Target, an SprT-like domain-containing protein from Eubacteriales (possibly a single domain of it): MKGSHIQKTLEDKVKRLAKEMFDWEMNKPVLISNRMKRTLGQYVWIINQDTKRPELVRFQFAAKLFRDGYSEEDIELVIKHELIHWYTDTIEGRPCHHNEIWKANCRRFGILDSRLVDLENNKNRQDYKWRYQCTNPKCGVIYNRYRRIPKNYVCGKCRGVLREHPLSSVVRPI

Starting minibinder, 63 residues: MKIEIKFEFNGRPEMIRIFDDPDISDEDILEIISDYVEETDLNPIAGIVEKNGKEYEVYIYDL

Structure prediction before any mutation:
């Protein structure tokens, strides 16, 4: 399937669903990302510094949605998930994350909780491979990651230097 | 020129990424924040960006 066809199909789906669900003439960018290896969809927004209100930057979706045999129904579920985040935050005038208001909107628009759980479970099949521990003895916060991180990260709690530990080498059988 | 991205999960501190490189674009910053989401089980993630004495917040919800 050509990349331009995938892009057109995605844009049409997002615009159709936005119009059907919210009477919204959605005109913000929709990106396809090859970098999204674990997640399926992302709703990206900022706080406008002048208005203090949420402002949509874009939606983005994993290229694997169109290459790895996801059903049409599952693709639309991912799109609806992100559109409902926009709707909920817009109506409430604040970020609602996955709170009860967001959950209620999901039920209102027919998002099945069991299907969302199935998609989430497929996302979370990898074990963490790397541990980063703050070297400040009074802090000691631990972060786990799937891949090695660049060296320009510091502890978010105390800005201490992080020490890297491979996790998989501890459990290897002989 | 320094750029900092303070990551947060539900208002709780995550890591901070620090750049001494002034050539990073706003688009690069969005991709960095998206990549942070990809490397954790945490959802949602906020990236609080400090660039050139200005601060803005980027939020990502995922599935």
């Amino acid at each position: 399937m050509k990349g331009s066809h995938i892009q057109k199909t995605l844009e049409d789906k997002v615009k159709r669903l936005a119009k059907e669900m919210f009477d919204w003439e959605m005109n913000k960018p929709v990106l396809i990302s090859n970098r999204m290896k674990r997640t399926l969809g992302q709703y990206v927004w900022i706080i406008n510094q002048d208005t203090k209100r949420p402002e949509l930057v874009r939606f983005q979706f994993a290229a694997k949605l169109f290459r790895d045999g996801y059903s049409e129904e599952d693709i639309e579920l991912v799109i609806k998930h992100e559109l409902i985040h926009w709707y909920t935050d817009t109506i409430e005038g604040r970020p609602c994350h996955h709170n009860e208001i967001w959950k209620a909107n999901c039920r209102r628009f027919g998002i099945l909780d069991s299907r969302l759980v199935d998609l989430e479970n497929n996302k979370n099949r990898q074990d963490y491979k790397w541990r980063y521990q703050c070297t400040n003895p009074k802090c000691g916060v631990i972060y786990n990651r799937y891949r090695r991180i660049p060296k320009n990260y510091v502890c978010g709690k105390c800005r201490g230097v992080l020490r890297e530990h491979p996790l998989s080498s501890v459990v290897r059988p002989i | 020129m320094k750029i900092e991205i303070k990551f947060e999960f539900n208002g709780r501190p995550e890591m901070i990424r620090i750049f001494d490189d002034p050539d990073i674009s706003d688009e690069d910053i969005l991709e960095i924040i998206s990549d942070y989401v990809e490397e954790t089980d945490l959802n949602p993630i906020a990236g609080i960006v400090e660039k050139n004495g200005k601060e803005y917040e980027v939020y990502i919800y995922d599935l």

The site had three parts. The binder's strand 4 paired with target L40–W45, ending beside V78, H81 and L116. Its strand 2 ran along target N152–G156, and its helix 1 faced a basic surface including target R35, R38, R58, R145 and R147. All structures and binding effects here were computed, and none was measured. Each candidate changed the binder and was compared with the parent sequence, the best design up to that point.

## Candidate 1: L63→F

The binder's C-terminal L63 sat against target V78, H81 and L116. With L63→F, the parent sequence was predicted to be matched as a binder. The ring also reached target L40 and L119, so the pocket apparently had room for it, though bulk alone brought no clear gain.

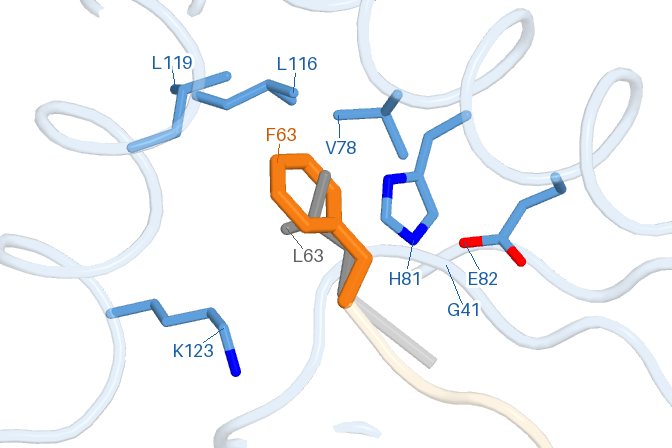
L63→F near target V78, H81, L116 and L119, with the old side chain gray, the new one orange and target residues blue. Each close-up shows one of several predicted models, with close polar atoms joined by dashes; the text follows the consensus of the predictions, so the two can differ.

## Candidate 2: E14→M, I16→R, I18→E, Y61→F

In strand 2, E14 formed a salt bridge with target R145, while I16 and I18 touched target V154. In strand 4, Y61 hydrogen-bonded to target D89. Together the changes gave what was likely a far poorer binder, which could not be placed reliably on the target. Charging two hydrophobic positions and removing the tyrosine hydroxyl were plausible costs, but could not be separated.

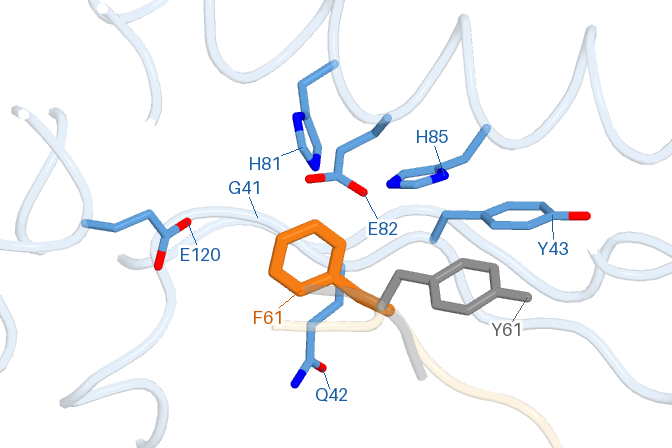
Y61→F with target Y43, H81, E82 and H85.

## Candidate 3: E14→L

Besides pairing with target R145, E14 lay against Y143 and made a backbone hydrogen bond with G156. What E14→L did, in the prediction, was leave binding about as it was. Leucine kept the Y143 and G156 contacts, suggesting that the salt bridge was dispensable.

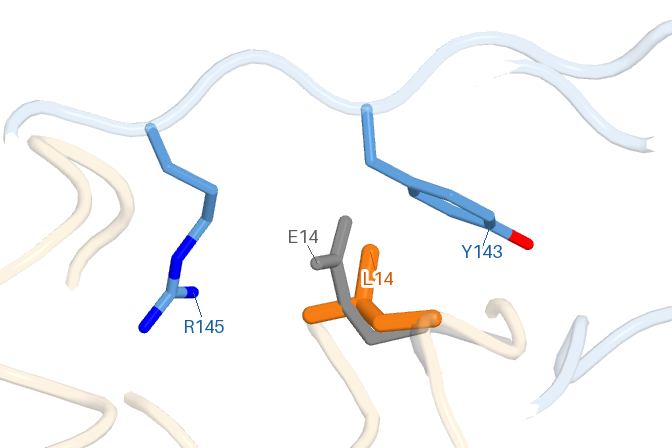
E14→L with target Y143 and R145.

## Candidate 4: I18→V

I18 bonded through its backbone to target N152 and touched V154. Against the parent sequence, I18→V likely tied on binding. Valine lost V154 but stayed paired with N152, which probably mattered more at this end of the strand.

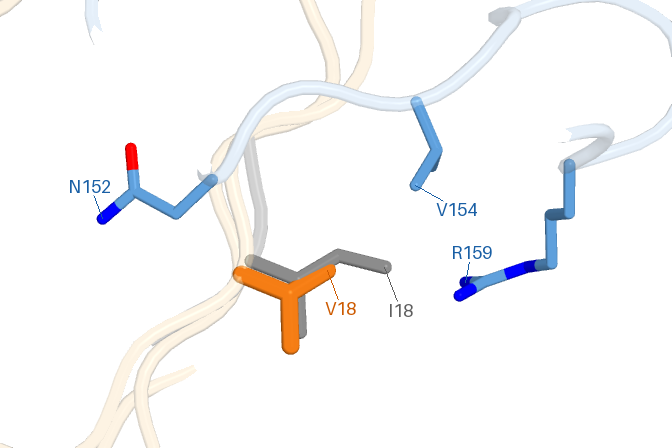
I18→V with target N152, V154 and R159.

## Candidate 5: R17→K, N43→P, P44→L, L63→M

R17 in strand 2 touched target P150, N152 and Y153. In the loop, N43 grazed target H98 and P44 met H97, while L63 occupied the terminal pocket. After these changes, predicted affinity was lower. Lysine lost target P150, whereas L44 and M63 kept their predecessors' contacts. Moving the proline may have strained the loop, but no change was isolated.

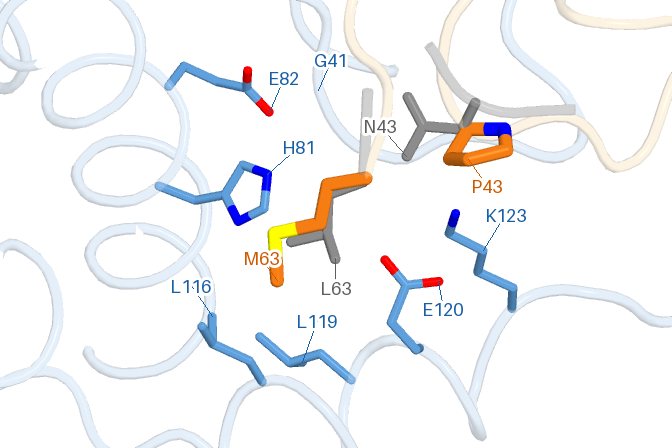
L63→M and N43→P, with target H81, L116 and L119 among the residues drawn.

## Candidate 6: Y36→G

Y36 in helix 1 hydrogen-bonded to target R145 and rested against Y153. For the Y36→G variant, the modelled interface bound worse. Glycine made no lasting contact, and the binder's strand 2 lost some of its own. The ring probably supported this region, and glycine may also have loosened the helix.

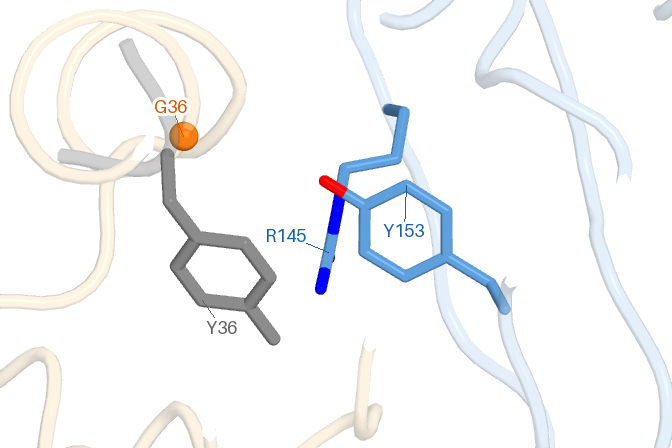
Y36→G with target R145 and Y153.

## Candidate 7: N43→D

The loop residue N43 only brushed target H98. With N43→D, the parent sequence was predicted to be outperformed. Aspartate settled against target H97 and hydrogen-bonded to it, plausibly because a carboxylate is a good acceptor for a histidine NH. This candidate became the parent sequence.

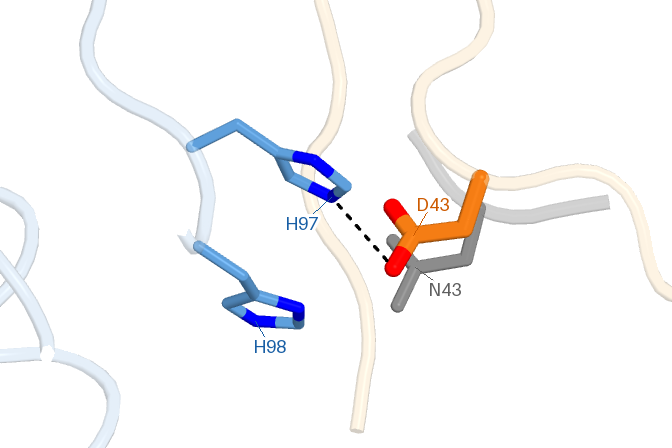
N43→D with target H97 and H98.

## Candidate 8: Y59→E

Y59 in strand 4 paired with the backbone of target W45 and leaned on that residue. Y59→E gave what was likely a poorer binder. Glutamate kept W45 and bonded to target H97, while binder D43 lost its bond to that histidine. The two carboxylates may have competed for one partner.

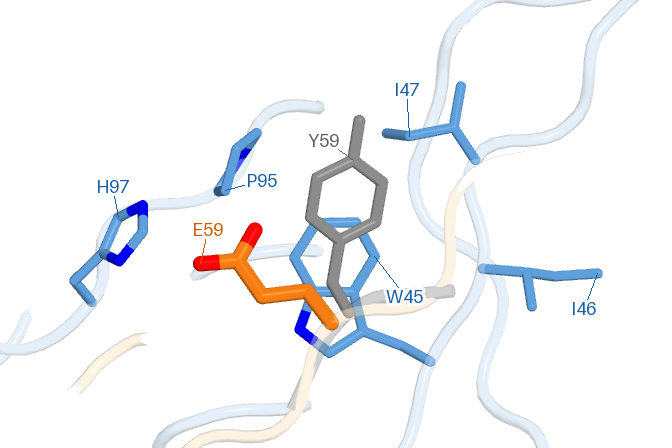
Y59→E with target W45, I47 and H97.

## Candidate 9: I16→F

I16 paired with target V154 and lay against V154 and G156. The computed effect of I16→F was to reduce binding. Phenylalanine kept these contacts and added target R159, so the contacts did not explain the loss. A compact, β-branched side chain may simply have suited the strand better.

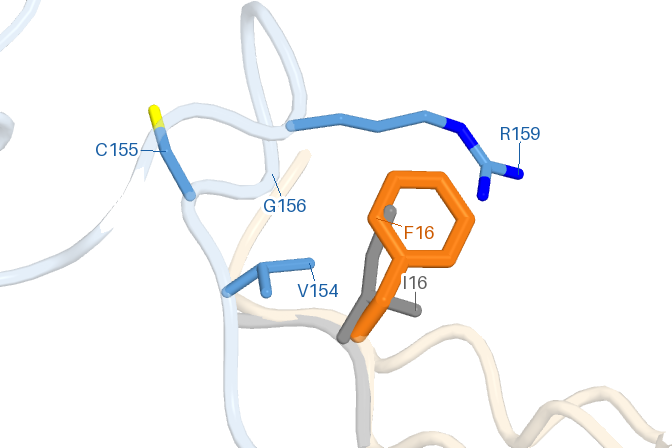
I16→F with target V154, G156 and R159.

## Candidate 10: S34→T

S34 in helix 1 hydrogen-bonded to target Q42 and Q60. Against the parent sequence, S34→T likely drew level on binding. Threonine retained only the Q60 bond, suggesting that either small hydroxyl residue could serve.

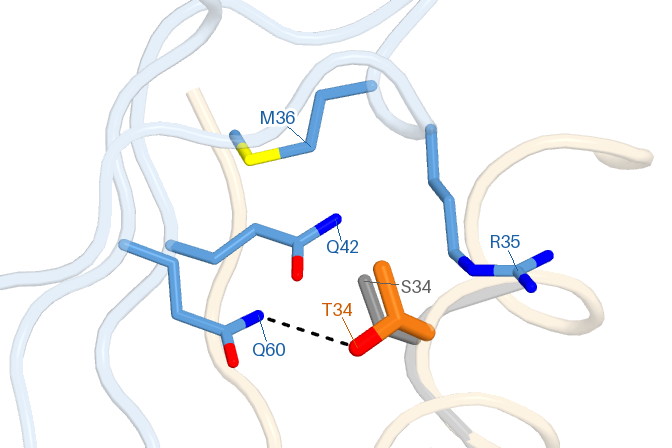
S34→T with target Q42 and Q60.

## Candidate 11: I18→T, L30→I, D41→G, Y59→N

I18 paired with target N152, L30 in helix 1 touched R58, the loop residue D41 hydrogen-bonded to Y128, and Y59 lay along W45. After these changes, the expected affinity was lower. T18, I30 and N59 kept those partners, but G41 only skimmed target Y128 and Y146. A looser loop was one possible cause, though it was not tested separately.

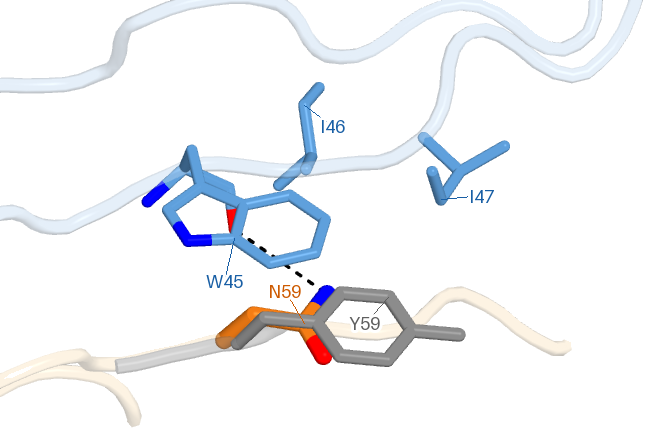
Y59→N with target W45, I46 and I47.

## Candidate 12: L30→I, Y59→N, D62→A, L63→F

L30 touched target R58 and Y59 touched W45. In strand 4, D62 formed salt bridges with target R38 and K123, and L63 contacted V78, H81 and E120. For this variant, the interface was predicted to bind better.

I30 added target V44, N59 kept W45, and A62 gave up the salt bridges. F63 spread across target L40, V78, H81, L116, L119 and K123. Broader hydrophobic contact may have helped, but no single change could be credited: L63→F alone had been neutral, and L30→I and Y59→N had also appeared in a losing candidate. All four were carried into the new parent sequence.

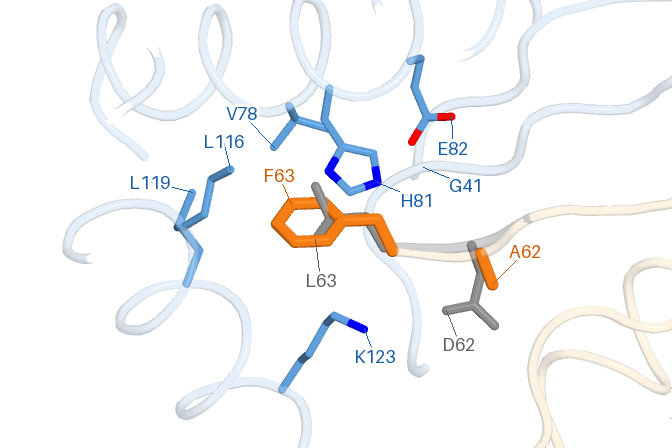
L63→F and D62→A with target V78, H81, L116, L119 and K123.

## Candidate 13: R17→F

R17 lay across target P150, N152 and Y153, hydrogen-bonding to N152. With R17→F, the parent sequence was predicted to be roughly equalled. The ring covered the same residues without that bond, so surface coverage seemed more important than charge.

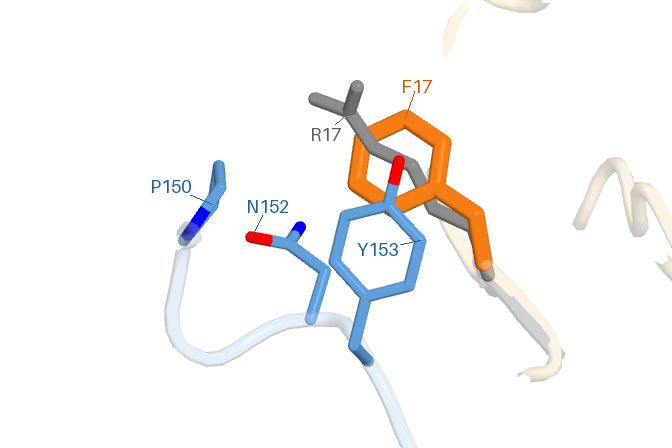
R17→F with target P150, N152 and Y153.

## Candidate 14: E27→K, E39→D, E57→R, Y61→P

In helix 1, E27 grazed target R58 and E39 formed a salt bridge with R147. In strand 4, E57 brushed target W45 and I46, while Y61 sat among Y43, W45, H85, D89 and H97. The result was likely a far poorer binder.

D39 kept the salt bridge and R57 gained a backbone bond with target I47, but P61 lost H85, D89 and H97. Proline also lacks the amide hydrogen used in strand pairing. It was a natural suspect, although the charge reversals could have contributed.

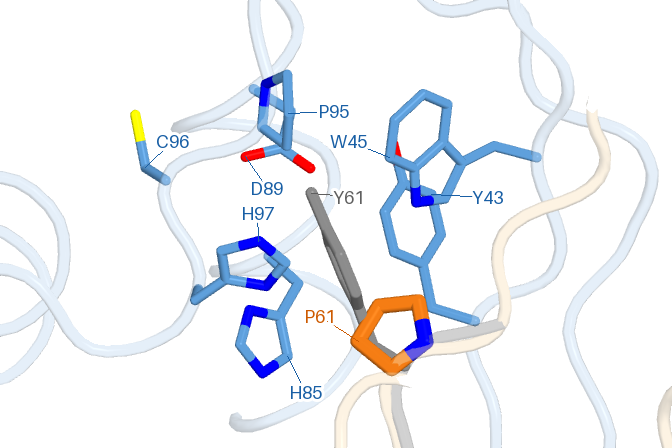
Y61→P with target Y43, W45, H85, D89 and H97.

## Candidate 15: I30→D

I30 rested against target V44 and R58. What I30→D did, as modelled, was weaken binding. Aspartate formed a salt bridge with R58 but lost V44, and binder E31 lost its own bridge to R58. The change apparently sacrificed hydrophobic contact merely to relocate a charge pair.

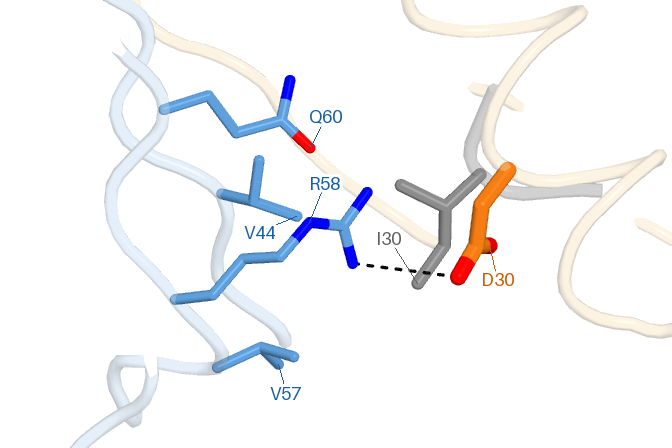
I30→D with target V44, R58 and Q60.

## Candidate 16: E4→D, P13→L, E31→I, Y36→R

E4 in strand 1 and E31 in helix 1 formed salt bridges with target R159 and R58, respectively. P13 touched target G156 and K157, and Y36 met R145 and Y153. Against the parent sequence, this set likely lost on binding by a wide margin, and no dependable binding mode emerged. Removing an acid and adding arginine on a face that met target arginines may have been responsible, but the individual effects remained unknown.

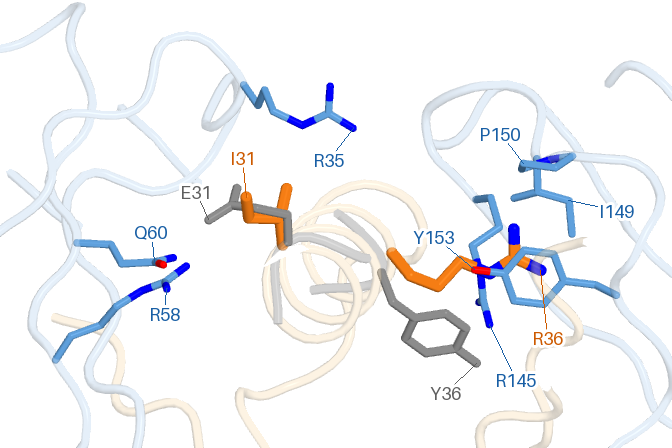
E31→I and Y36→R laid onto the earlier design's pose, with target R35, R58, R145 and Y153.

## The resulting design

Candidate 12 was the best overall and was predicted to bind better than the start, with a confidently modelled interface. It carried L30→I, N43→D, Y59→N, D62→A and L63→F.

Final sequence: MKIEIKFEFNGRPEMIRIFDDPDISDEDIIEIISDYVEETDLDPIAGIVEKNGKEYEVNIYAF

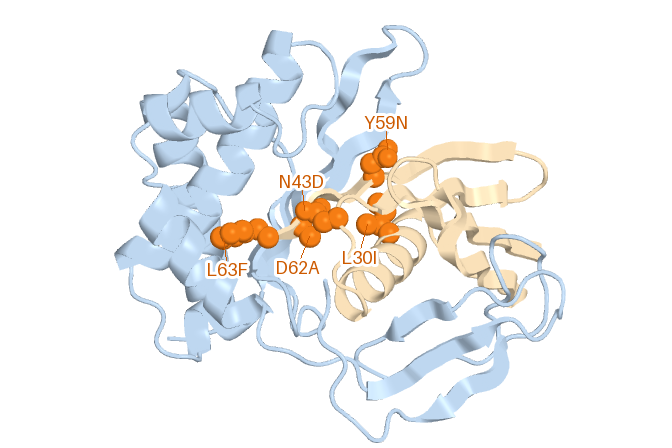
The final complex, with the target pale blue, the binder pale orange and side chains that differ from the start as orange spheres.

## What the predictions favored

The favored design paired its backbone with both target segments, L40–W45 and N152–G156. Along the first, binder Y61 reached target H85, D89 and H97, and position 63 took leucine or phenylalanine in the pocket by V78, H81 and L116. Along the second, isoleucine was preferred to phenylalanine at binder position 16. Binder M15 and E38 made extensive contacts but were never varied.

In helix 1, the predictions favored an aliphatic residue at 30, a small hydroxyl residue at 34 and tyrosine at 36, with acids facing the target's arginines. Aspartate at binder position 43, beside target H97, was the only change to improve predicted binding alone. Binder positions 14, 17 and 18 tolerated leucine, phenylalanine and valine, respectively.

The predictions argued against glycine at 36, aspartate at 30, and glutamate at 59 alongside D43. Proline at 61, arginine at 36 and charges at 16 and 18 also looked risky, though each was tried only in combination.